Minibinder design against a STAS domain-containing protein from Succinimonas

The target is a STAS domain-containing protein from Succinimonas; the sequence used may be one domain of it.

Target sequence: MDITITENDTHTLMAVSGRIDAITSPDLDAKFNEYHENARKKAAKLPVVLDLSQAEYISSAGLRSVLKMAKTCNAEKNRLLICGIQPLVYEVFRISGFVSILTIVNTREDALAML

Starting minibinder, 88 residues: SDEEEFEKLVRDLAKKVQDAKRNGGDKEDIKEGIRKLRQAIQRFLLKLLEGEDDEDDDRLLDIILEQLDLFFELFSSYDDVIKILDEQ

Backbone model:
Amino acid sequence: MDITITENDTHTLMAVSGRIDAITSPDLDAKFNEYHENARKKAAKLPVVLDLSQAEYISSAGLRSVLKMAKTCNAEKNRLLICGIQPLVYEVFRISGFVSILTIVNTREDALAML
Amino acid sequence: SDEEEFEKLVRDLAKKVQDAKRNGGDKEDIKEGIRKLRQAIQRFLLKLLEGEDDEDDDRLLDIILEQLDLFFELFSSYDDVIKILDEQ
Repeated sequence: MDITITENDTHTLMAVSGRIDAITSPDLDAKFNEYHENARKKAAKLPVVLDLSQAEYISSAGLRSVLKMAKTCNAEKNRLLICGIQPLVYEVFRISGFVSILTIVNTREDALAML
Repeated sequence: SDEEEFEKLVRDLAKKVQDAKRNGGDKEDIKEGIRKLRQAIQRFLLKLLEGEDDEDDDRLLDIILEQLDLFFELFSSYDDVIKILDEQ
């Protein structure tokens, strides 16, 4: 699993590739927490775009990581947008009930258009 | 406790889906069980997202995930059932 964080003037892009499971989700948690703590110290509340277009698999542990990101952003009144979810991964979100509580759009471009 | 009530709800729904699979339960019973489970999880997740910061939120989230792992095992065993539910 690879995680790339790119910051710019309008948003933070967090791109994840590979599998998000019980083995890899702690790394995802750590990366987001590190980013969030640094952003909070700088008082920078840019929207976060989580790009899952290269994420091929998500487990319940991965859903936990996404939910914790969403809760953290919601507590700070910061937006979290999730994009590019592959069809099989999307079904995990849908069946578990996560789709209705998250902001999910089709593409990165769609997410950026909502900023 | 709320945790015990939620755990019982998830186990009861998962058991219904599993029993329907073993005994040839019909499509509507399985759909209803899954639908009720999704509603319970959805209400709980919304409460977690909108609630004040609370150390109990992390513990409740861990409980939700533990029960979801059990439920996802049923989904992987019910691939055809998932397709049937999506025909609507």

Nothing here was measured in the laboratory: the structures, and every statement about better or worse binding, are computational predictions.

Step 1. Three changes were made together on the binder's helix 3: tryptophan in place of Asp57, glutamate in place of Asp62, and aspartate in place of Leu65. The result was a large predicted loss, and the starting design was kept. In that design Leu65 lay against the target's Ser60 and Arg64, Asp62 only grazed Arg64, and Asp57 had no lasting contact. The model did not settle on a dependable placement for the variant, so its new contacts cannot be described. One likely factor is the swap of a nonpolar leucine for a charged aspartate, though the three changes were not separated.

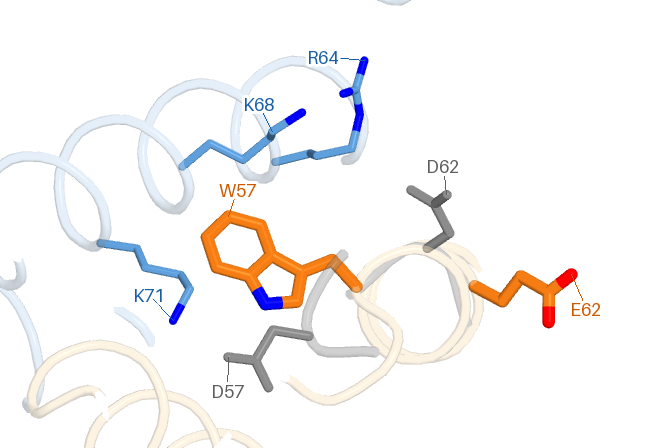
Close-up of tryptophan in place of Asp57 and glutamate in place of Asp62, laid onto the earlier design's pose, with old side chains gray, new ones orange and target residues Arg64, Lys68 and Lys71 blue. Here and below, any dashes link polar atoms that lie close in one sampled model; the description keeps to bonds found in a majority of the models.

Step 2. Isoleucine in place of Leu49, on helix 2, was tried alone. No real change was predicted, so the starting design stayed the best design so far. Leu49 had rested on the target's Leu67, Ala70, Lys71 and Ile101, while its backbone hydrogen-bonded to Asn74. Ile49 kept the backbone bond and the contacts with Leu67 and Ile101, touched Asn74 as well, and gave up Ala70 and Lys71. The two side chains are equally greasy and of equal size, which probably explains the even result.

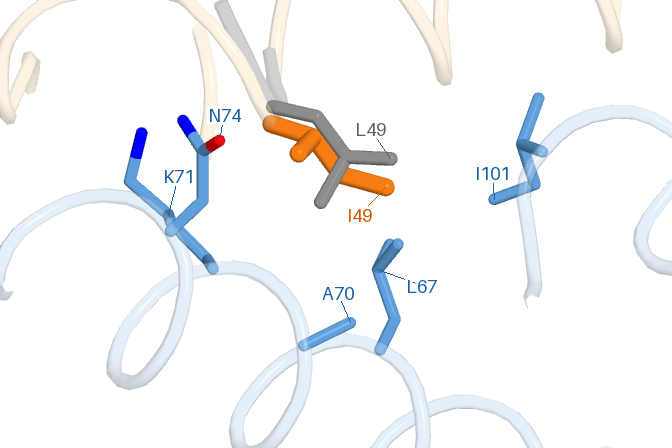
Close-up of isoleucine in place of Leu49, with target residues Leu67, Ala70, Lys71, Asn74 and Ile101.

Step 3. This step combined lysine in place of Ile41 on helix 2, glutamine in place of Gly51 in the following loop, and leucine in place of Ile82 on helix 4. It came out behind in the prediction and was not carried forward. All three original residues made only light contact with the target: Ile41 with Ser96, Gly51 with Lys71, and Ile82 with Ile95. The variant had no reliable modelled position, so what replaced those contacts is unknown. The charge brought in by Lys41, where a nonpolar side chain had been, may have contributed.

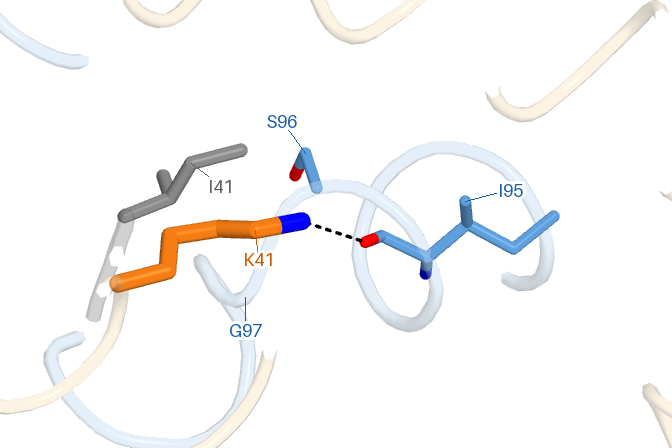
Close-up of lysine in place of Ile41, with target residues Ile95, Ser96 and Gly97.

Step 4. Valine in place of Leu49 and aspartate in place of Glu50, both on helix 2, were joined by tyrosine in place of Leu61 on helix 3. A large loss was predicted, and the starting design remained in place. Leu49 had its broad contact with Leu67, Ala70, Lys71 and Ile101; Glu50 just reached Asn74; Leu61 lay on Arg64 and Leu67. Again the model gave no trustworthy placement to compare. Valine is smaller than either leucine or isoleucine, so it may fill position 49 less well, but the other two changes could matter as much.

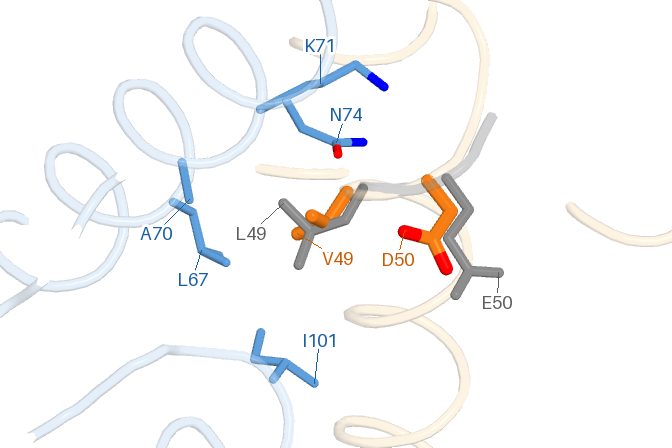
Close-up of valine in place of Leu49 and aspartate in place of Glu50, with target residues Leu67, Ala70, Lys71, Asn74 and Ile101.

Step 5. Phenylalanine in place of Leu48 and isoleucine in place of Leu49, on helix 2, were combined with phenylalanine in place of Leu65 on helix 3. The prediction was a large gain, and all three changes were carried forward. Leu48 had only brushed Lys71; Phe48 lay against Leu67 and Lys71, with a backbone hydrogen bond to Lys71. Phe65 kept Ser60 and Arg64 and added Leu63, Leu67 and Phe98. Ile49 still touched Leu67 and Ala70. Since Ile49 alone had made no difference in step 2, the larger aromatic side chains probably account for much of the gain, but their shares were not separated.

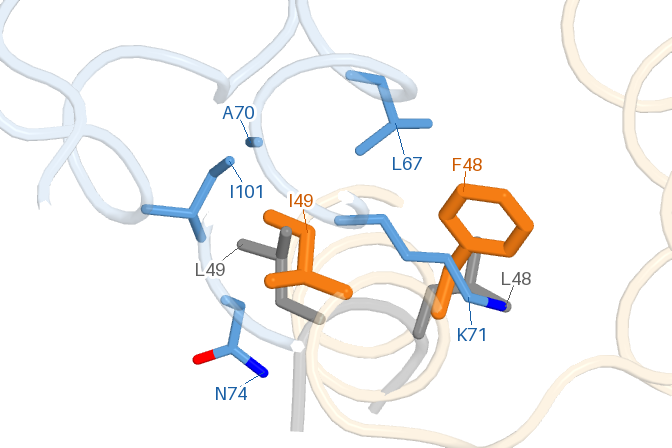
Close-up of isoleucine in place of Leu49 and phenylalanine in place of Leu48, with target residues Leu67, Ala70, Lys71, Asn74 and Ile101.

Step 6. Isoleucine replaced Ala40, a helix 2 residue. The variant came out behind in the prediction, and the step 5 design was kept. Position 40 had no lasting contact with the target before or after, so the cause is not visible there. Elsewhere, the binder's Arg38 lost its hydrogen bond to the backbone of Ile95, and the backbone of Asp58 lost its bond to Arg64. The bulkier side chain may have disturbed its surroundings, but the contacts do not prove it.

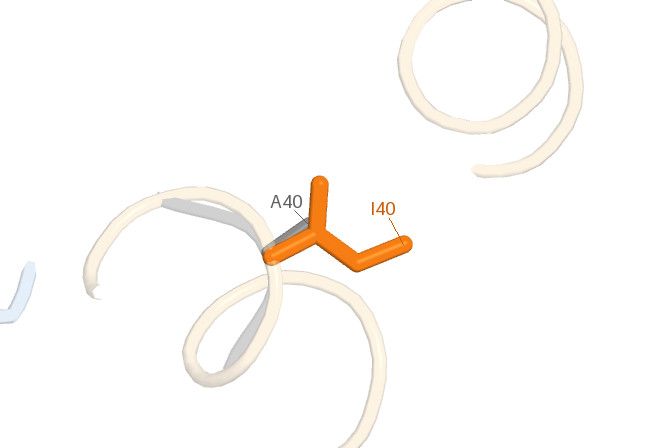
Close-up of isoleucine in place of Ala40, with no target residue near enough to be drawn.

Step 7. Glutamate in place of Asp58 and valine in place of Leu61, both on helix 3, came with aspartate in place of Gln88 at the chain's end. A loss was predicted, and the best design so far did not change. Asp58 had offered a backbone hydrogen bond to Arg64, which Glu58 did not keep. Leu61 had lain on Arg64, whereas Val61 lay on Leu67. Position 88 had no lasting contact either way. The salt bridge between the binder's Asp57 and the target's Lys71 also disappeared, and these lost polar links offer a possible reason.

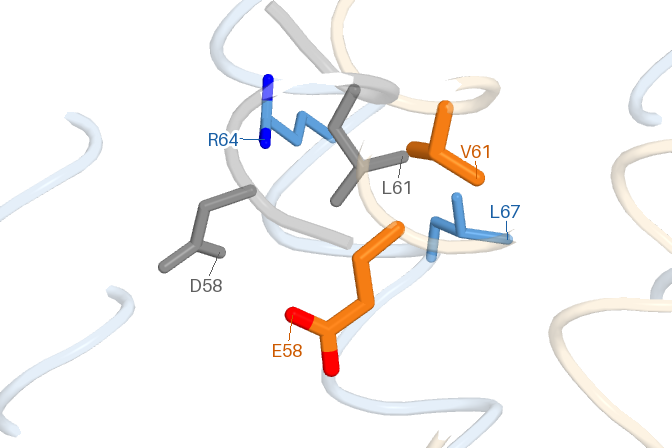
Close-up of valine in place of Leu61 and glutamate in place of Asp58, with target residues Arg64 and Leu67.

Step 8. The changes were glycine in place of Asn23 on helix 1, glutamate in place of Gln42 on helix 2, and histidine in place of Phe65 on helix 3. Together they were predicted to be about level with the best design so far, and none was kept. Position 23 was away from the target. Glu42 retained the hydrogen bond to Ser100 and also touched Gly97. His65 hydrogen-bonded to Ser60 and Arg64 but gave up Phe65's contacts with Leu63, Leu67 and Phe98. New polar contacts may have offset lost nonpolar ones, though an effect from either other change could be hidden.

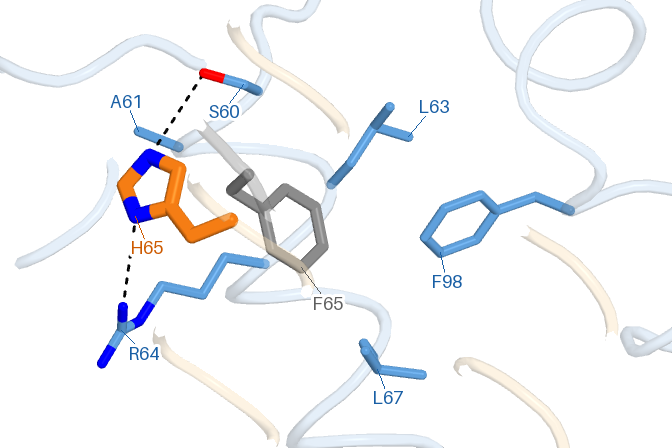
Close-up of histidine in place of Phe65, with target residues Ser60, Ala61, Leu63, Arg64, Leu67 and Phe98.

Step 9. Valine in place of Phe48 on helix 2 was tried with alanine in place of Ile63 on helix 3 and alanine in place of Ile82 on helix 4. The set was predicted to bind less well, and the step 5 design stayed. Phe48 had covered Leu67 and Lys71 and made a backbone hydrogen bond to Lys71; Val48 kept only Leu67. Ile63 and Ile82 had no lasting target contact, and Ala82 merely grazed Arg94. The smaller side chain at 48 is a plausible cause, but not an isolated one.

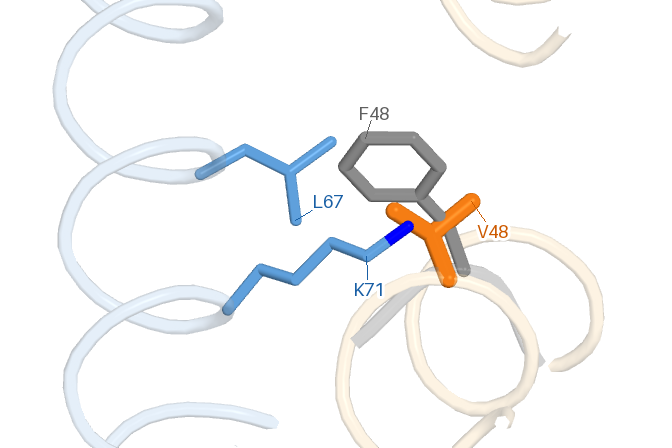
Close-up of valine in place of Phe48, with target residues Leu67 and Lys71.

Step 10. Tyrosine took the place of Phe72 on helix 3, adding one hydroxyl group to the ring. This change alone gave a predicted loss and was left out. Phe72 had touched Ser60, Leu63, Val92, Ile95 and Ser96. Tyr72 kept its contact with Ile95 and gained a hydrogen bond to Ser96, but the rest of that contact went. The polar hydroxyl probably suited the nonpolar neighbors poorly, and the new bond did not make up for it.

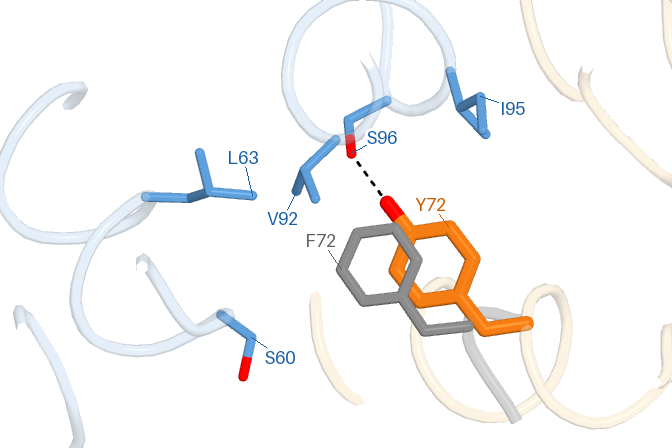
Close-up of tyrosine in place of Phe72, with target residues Ser60, Leu63, Val92, Ile95 and Ser96.

Step 11. Leucine was placed at position 41 on helix 2, in place of Ile41. The prediction barely moved, and isoleucine was retained. Ile41 had skimmed the target's Ser96, and Leu41 rested on it more firmly. Both side chains are nonpolar and the same size, so a similar result is unsurprising.

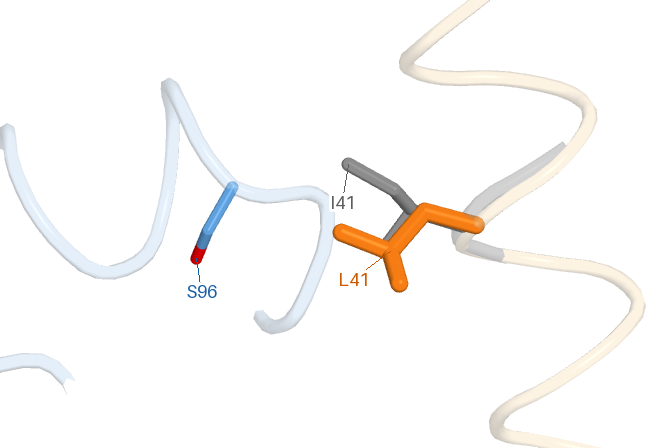
Close-up of leucine in place of Ile41, with target residue Ser96.

Step 12. Tyrosine in place of Gln42 on helix 2 was combined with two helix 3 changes, aspartate in place of Leu61 and leucine in place of Phe72. The combination came out behind in the prediction, leaving the step 5 design as the best so far. Gln42 had hydrogen-bonded to Ser100; Tyr42 instead lay against Ser100 and Ile101. Asp61 hardly reached Arg64, which Leu61 had covered. Leu72 kept Val92 and Ile95 but not Ser60, Leu63 or Ser96. Losing the bond to Ser100 may have hurt, but the three effects cannot be told apart.

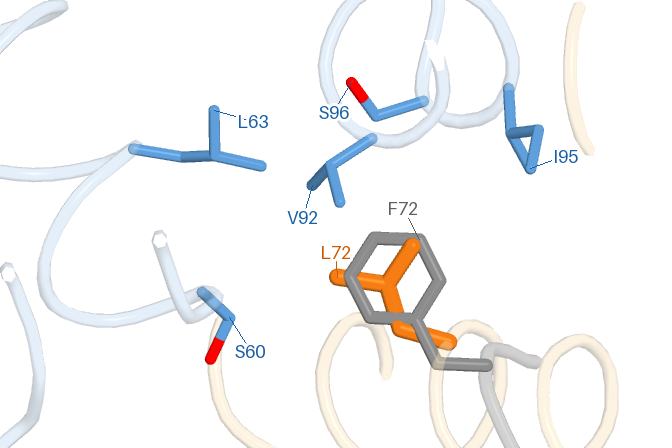
Close-up of leucine in place of Phe72, with target residues Ser60, Leu63, Val92, Ile95 and Ser96.

Step 13. Methionine replaced Phe75 on helix 3. It gave a predicted gain and was carried forward. Both side chains rested on the target's Ile95, and methionine is nonpolar like phenylalanine, so the contact kept its character. The only other difference was that the binder's Gln42 now touched Gly97. These contacts do not explain why methionine should do better.

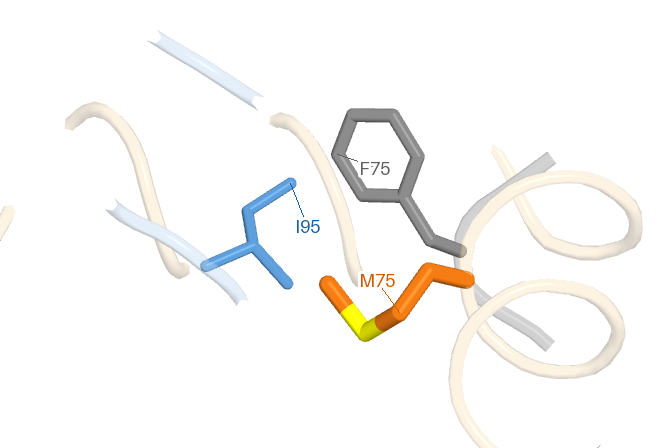
Close-up of methionine in place of Phe75, with target residue Ile95.

Step 14. Serine in place of Asp54 in the loop before helix 3 was joined by glutamate in place of Arg59 and alanine in place of Glu73, both on that helix. The prediction was essentially flat, and the step 13 design was kept. None of the three positions had a lasting target contact before or after. Their distance from the interface probably explains why even changes of charge counted for little.

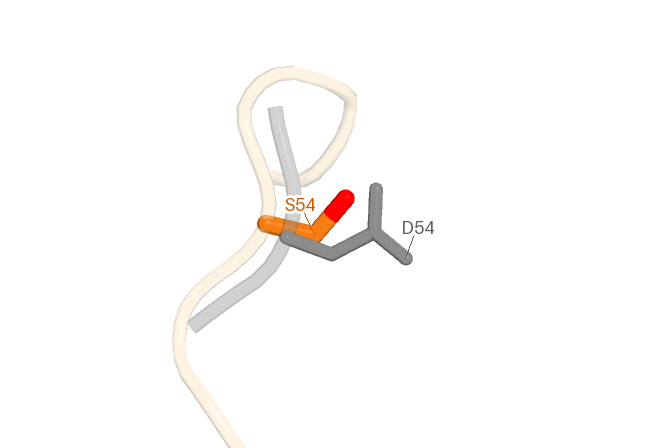
Close-up of serine in place of Asp54, with no target residue near enough to be drawn.

Step 15. Glutamate in place of Gln42 on helix 2, leucine in place of Phe72 on helix 3 and serine in place of Ile82 on helix 4 were made together. They came out ahead in the prediction, and all three were kept. Glu42 preserved the contact with Gly97 and the hydrogen bond to Ser100. Leu72 touched only Ile95, fewer residues than Phe72 had. At position 82, previously without lasting contact, the serine's backbone hydrogen-bonded to Arg94. Val81 now met Ile95, Leu85 met Arg94, and the binder's Arg38 no longer sat close to the like-charged Arg94. Relief of that repulsion may have helped, but no one change can claim the gain.

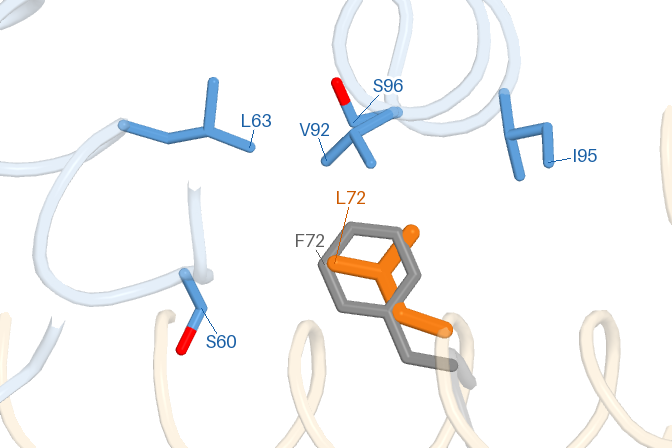
Close-up of leucine in place of Phe72, with target residues Ser60, Leu63, Val92, Ile95 and Ser96.

Step 16. Threonine in place of Asp53 in the loop, phenylalanine in place of Leu72 on helix 3 and alanine in place of Asp86 on helix 4 were tested as a set. A large loss was predicted, and the step 15 design was kept. Asp53 had formed a salt bridge with Lys71, and Asp86 another with Arg94. Thr53 had no lasting contact, and Ala86 only skimmed Arg94. Phe72, like Leu72, rested on Ile95. Losing two opposite-charge pairs is the likeliest reason, although the return of phenylalanine was not tested separately.

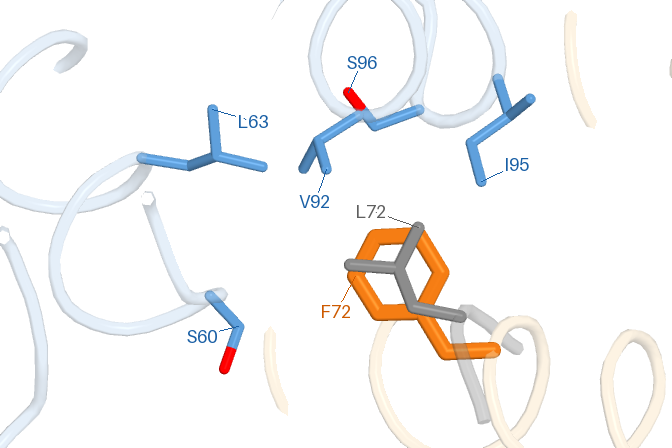
Close-up of phenylalanine in place of Leu72, with target residues Ser60, Leu63, Val92, Ile95 and Ser96.

Step 17. The changes were tyrosine in place of Ile34 on helix 2, with valine in place of Leu61 and phenylalanine in place of Leu68 on helix 3. The set fell far behind in the prediction and was not adopted. Tyr34 gained a hydrogen bond to the backbone of Ile95, but Arg38 lost its bonds to the backbones of Arg94 and Ile95. Val61 kept Arg64 but not Lys68. Phe68 touched Ser60 and Leu63 as well as Ser96. The binder's Asp86 also came near the target's Glu91, and repulsion between those like charges may have contributed.

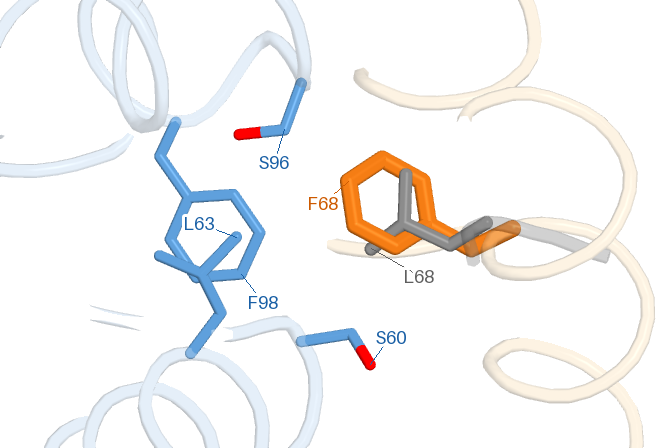
Close-up of phenylalanine in place of Leu68, with target residues Ser60, Leu63, Ser96 and Phe98.

The step 15 design finished as the best overall, with a large predicted gain over the starting design. It carries seven changes: Glu42, Phe48, Ile49, Phe65, Leu72, Met75 and Ser82.

Final minibinder: SDEEEFEKLVRDLAKKVQDAKRNGGDKEDIKEGIRKLRQAIERFLLKFIEGEDDEDDDRLLDIIFEQLDLFLELMSSYDDVSKILDEQ

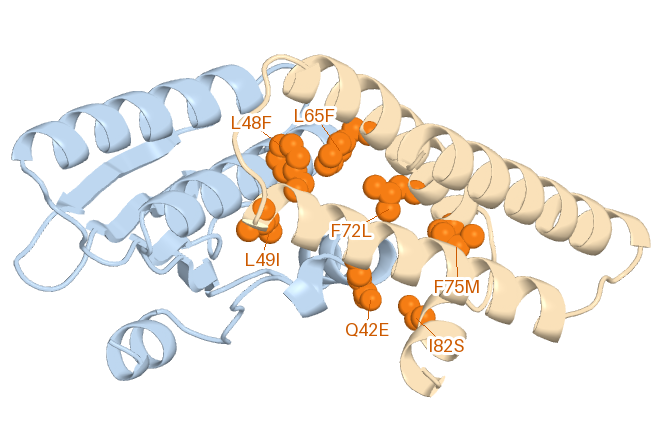
The whole final complex, with the target pale blue, the binder pale orange, and the side chains that differ from the start shown as orange spheres.

What this target wants from a binder

The predictions favor a nonpolar core on helices 2 and 3, ringed by well-placed charges. Phe48 and Phe65 cover the area around Leu67, with Phe48 reaching Lys71 and Phe65 reaching Leu63 and Phe98. Their arrival coincided with the largest gain. Valine at 48 appeared in a losing set, while histidine at 65 appeared in one that broke even, so the case for an aromatic is tentative at both. Position 49 accepts leucine or isoleucine equally, and position 41 does the same. Around Ile95, methionine is favored at 75; at 72 leucine belongs to the best design, and tyrosine is disfavored.

The target's positive residues call for negative partners: Asp53 and Asp57 for Lys71, Asp58 and Asp62 for Arg64, and Asp86 for Arg94. The support comes mainly from combined changes. At position 42, a side chain that can hydrogen-bond to Ser100 looks useful, and glutamate or glutamine does this.

The predictions advise against aspartate at 65, lysine at 41 and valine at 49, though each was tested only alongside other changes. Isoleucine at 40 was disfavored on its own, a reminder that a position without target contact can still matter.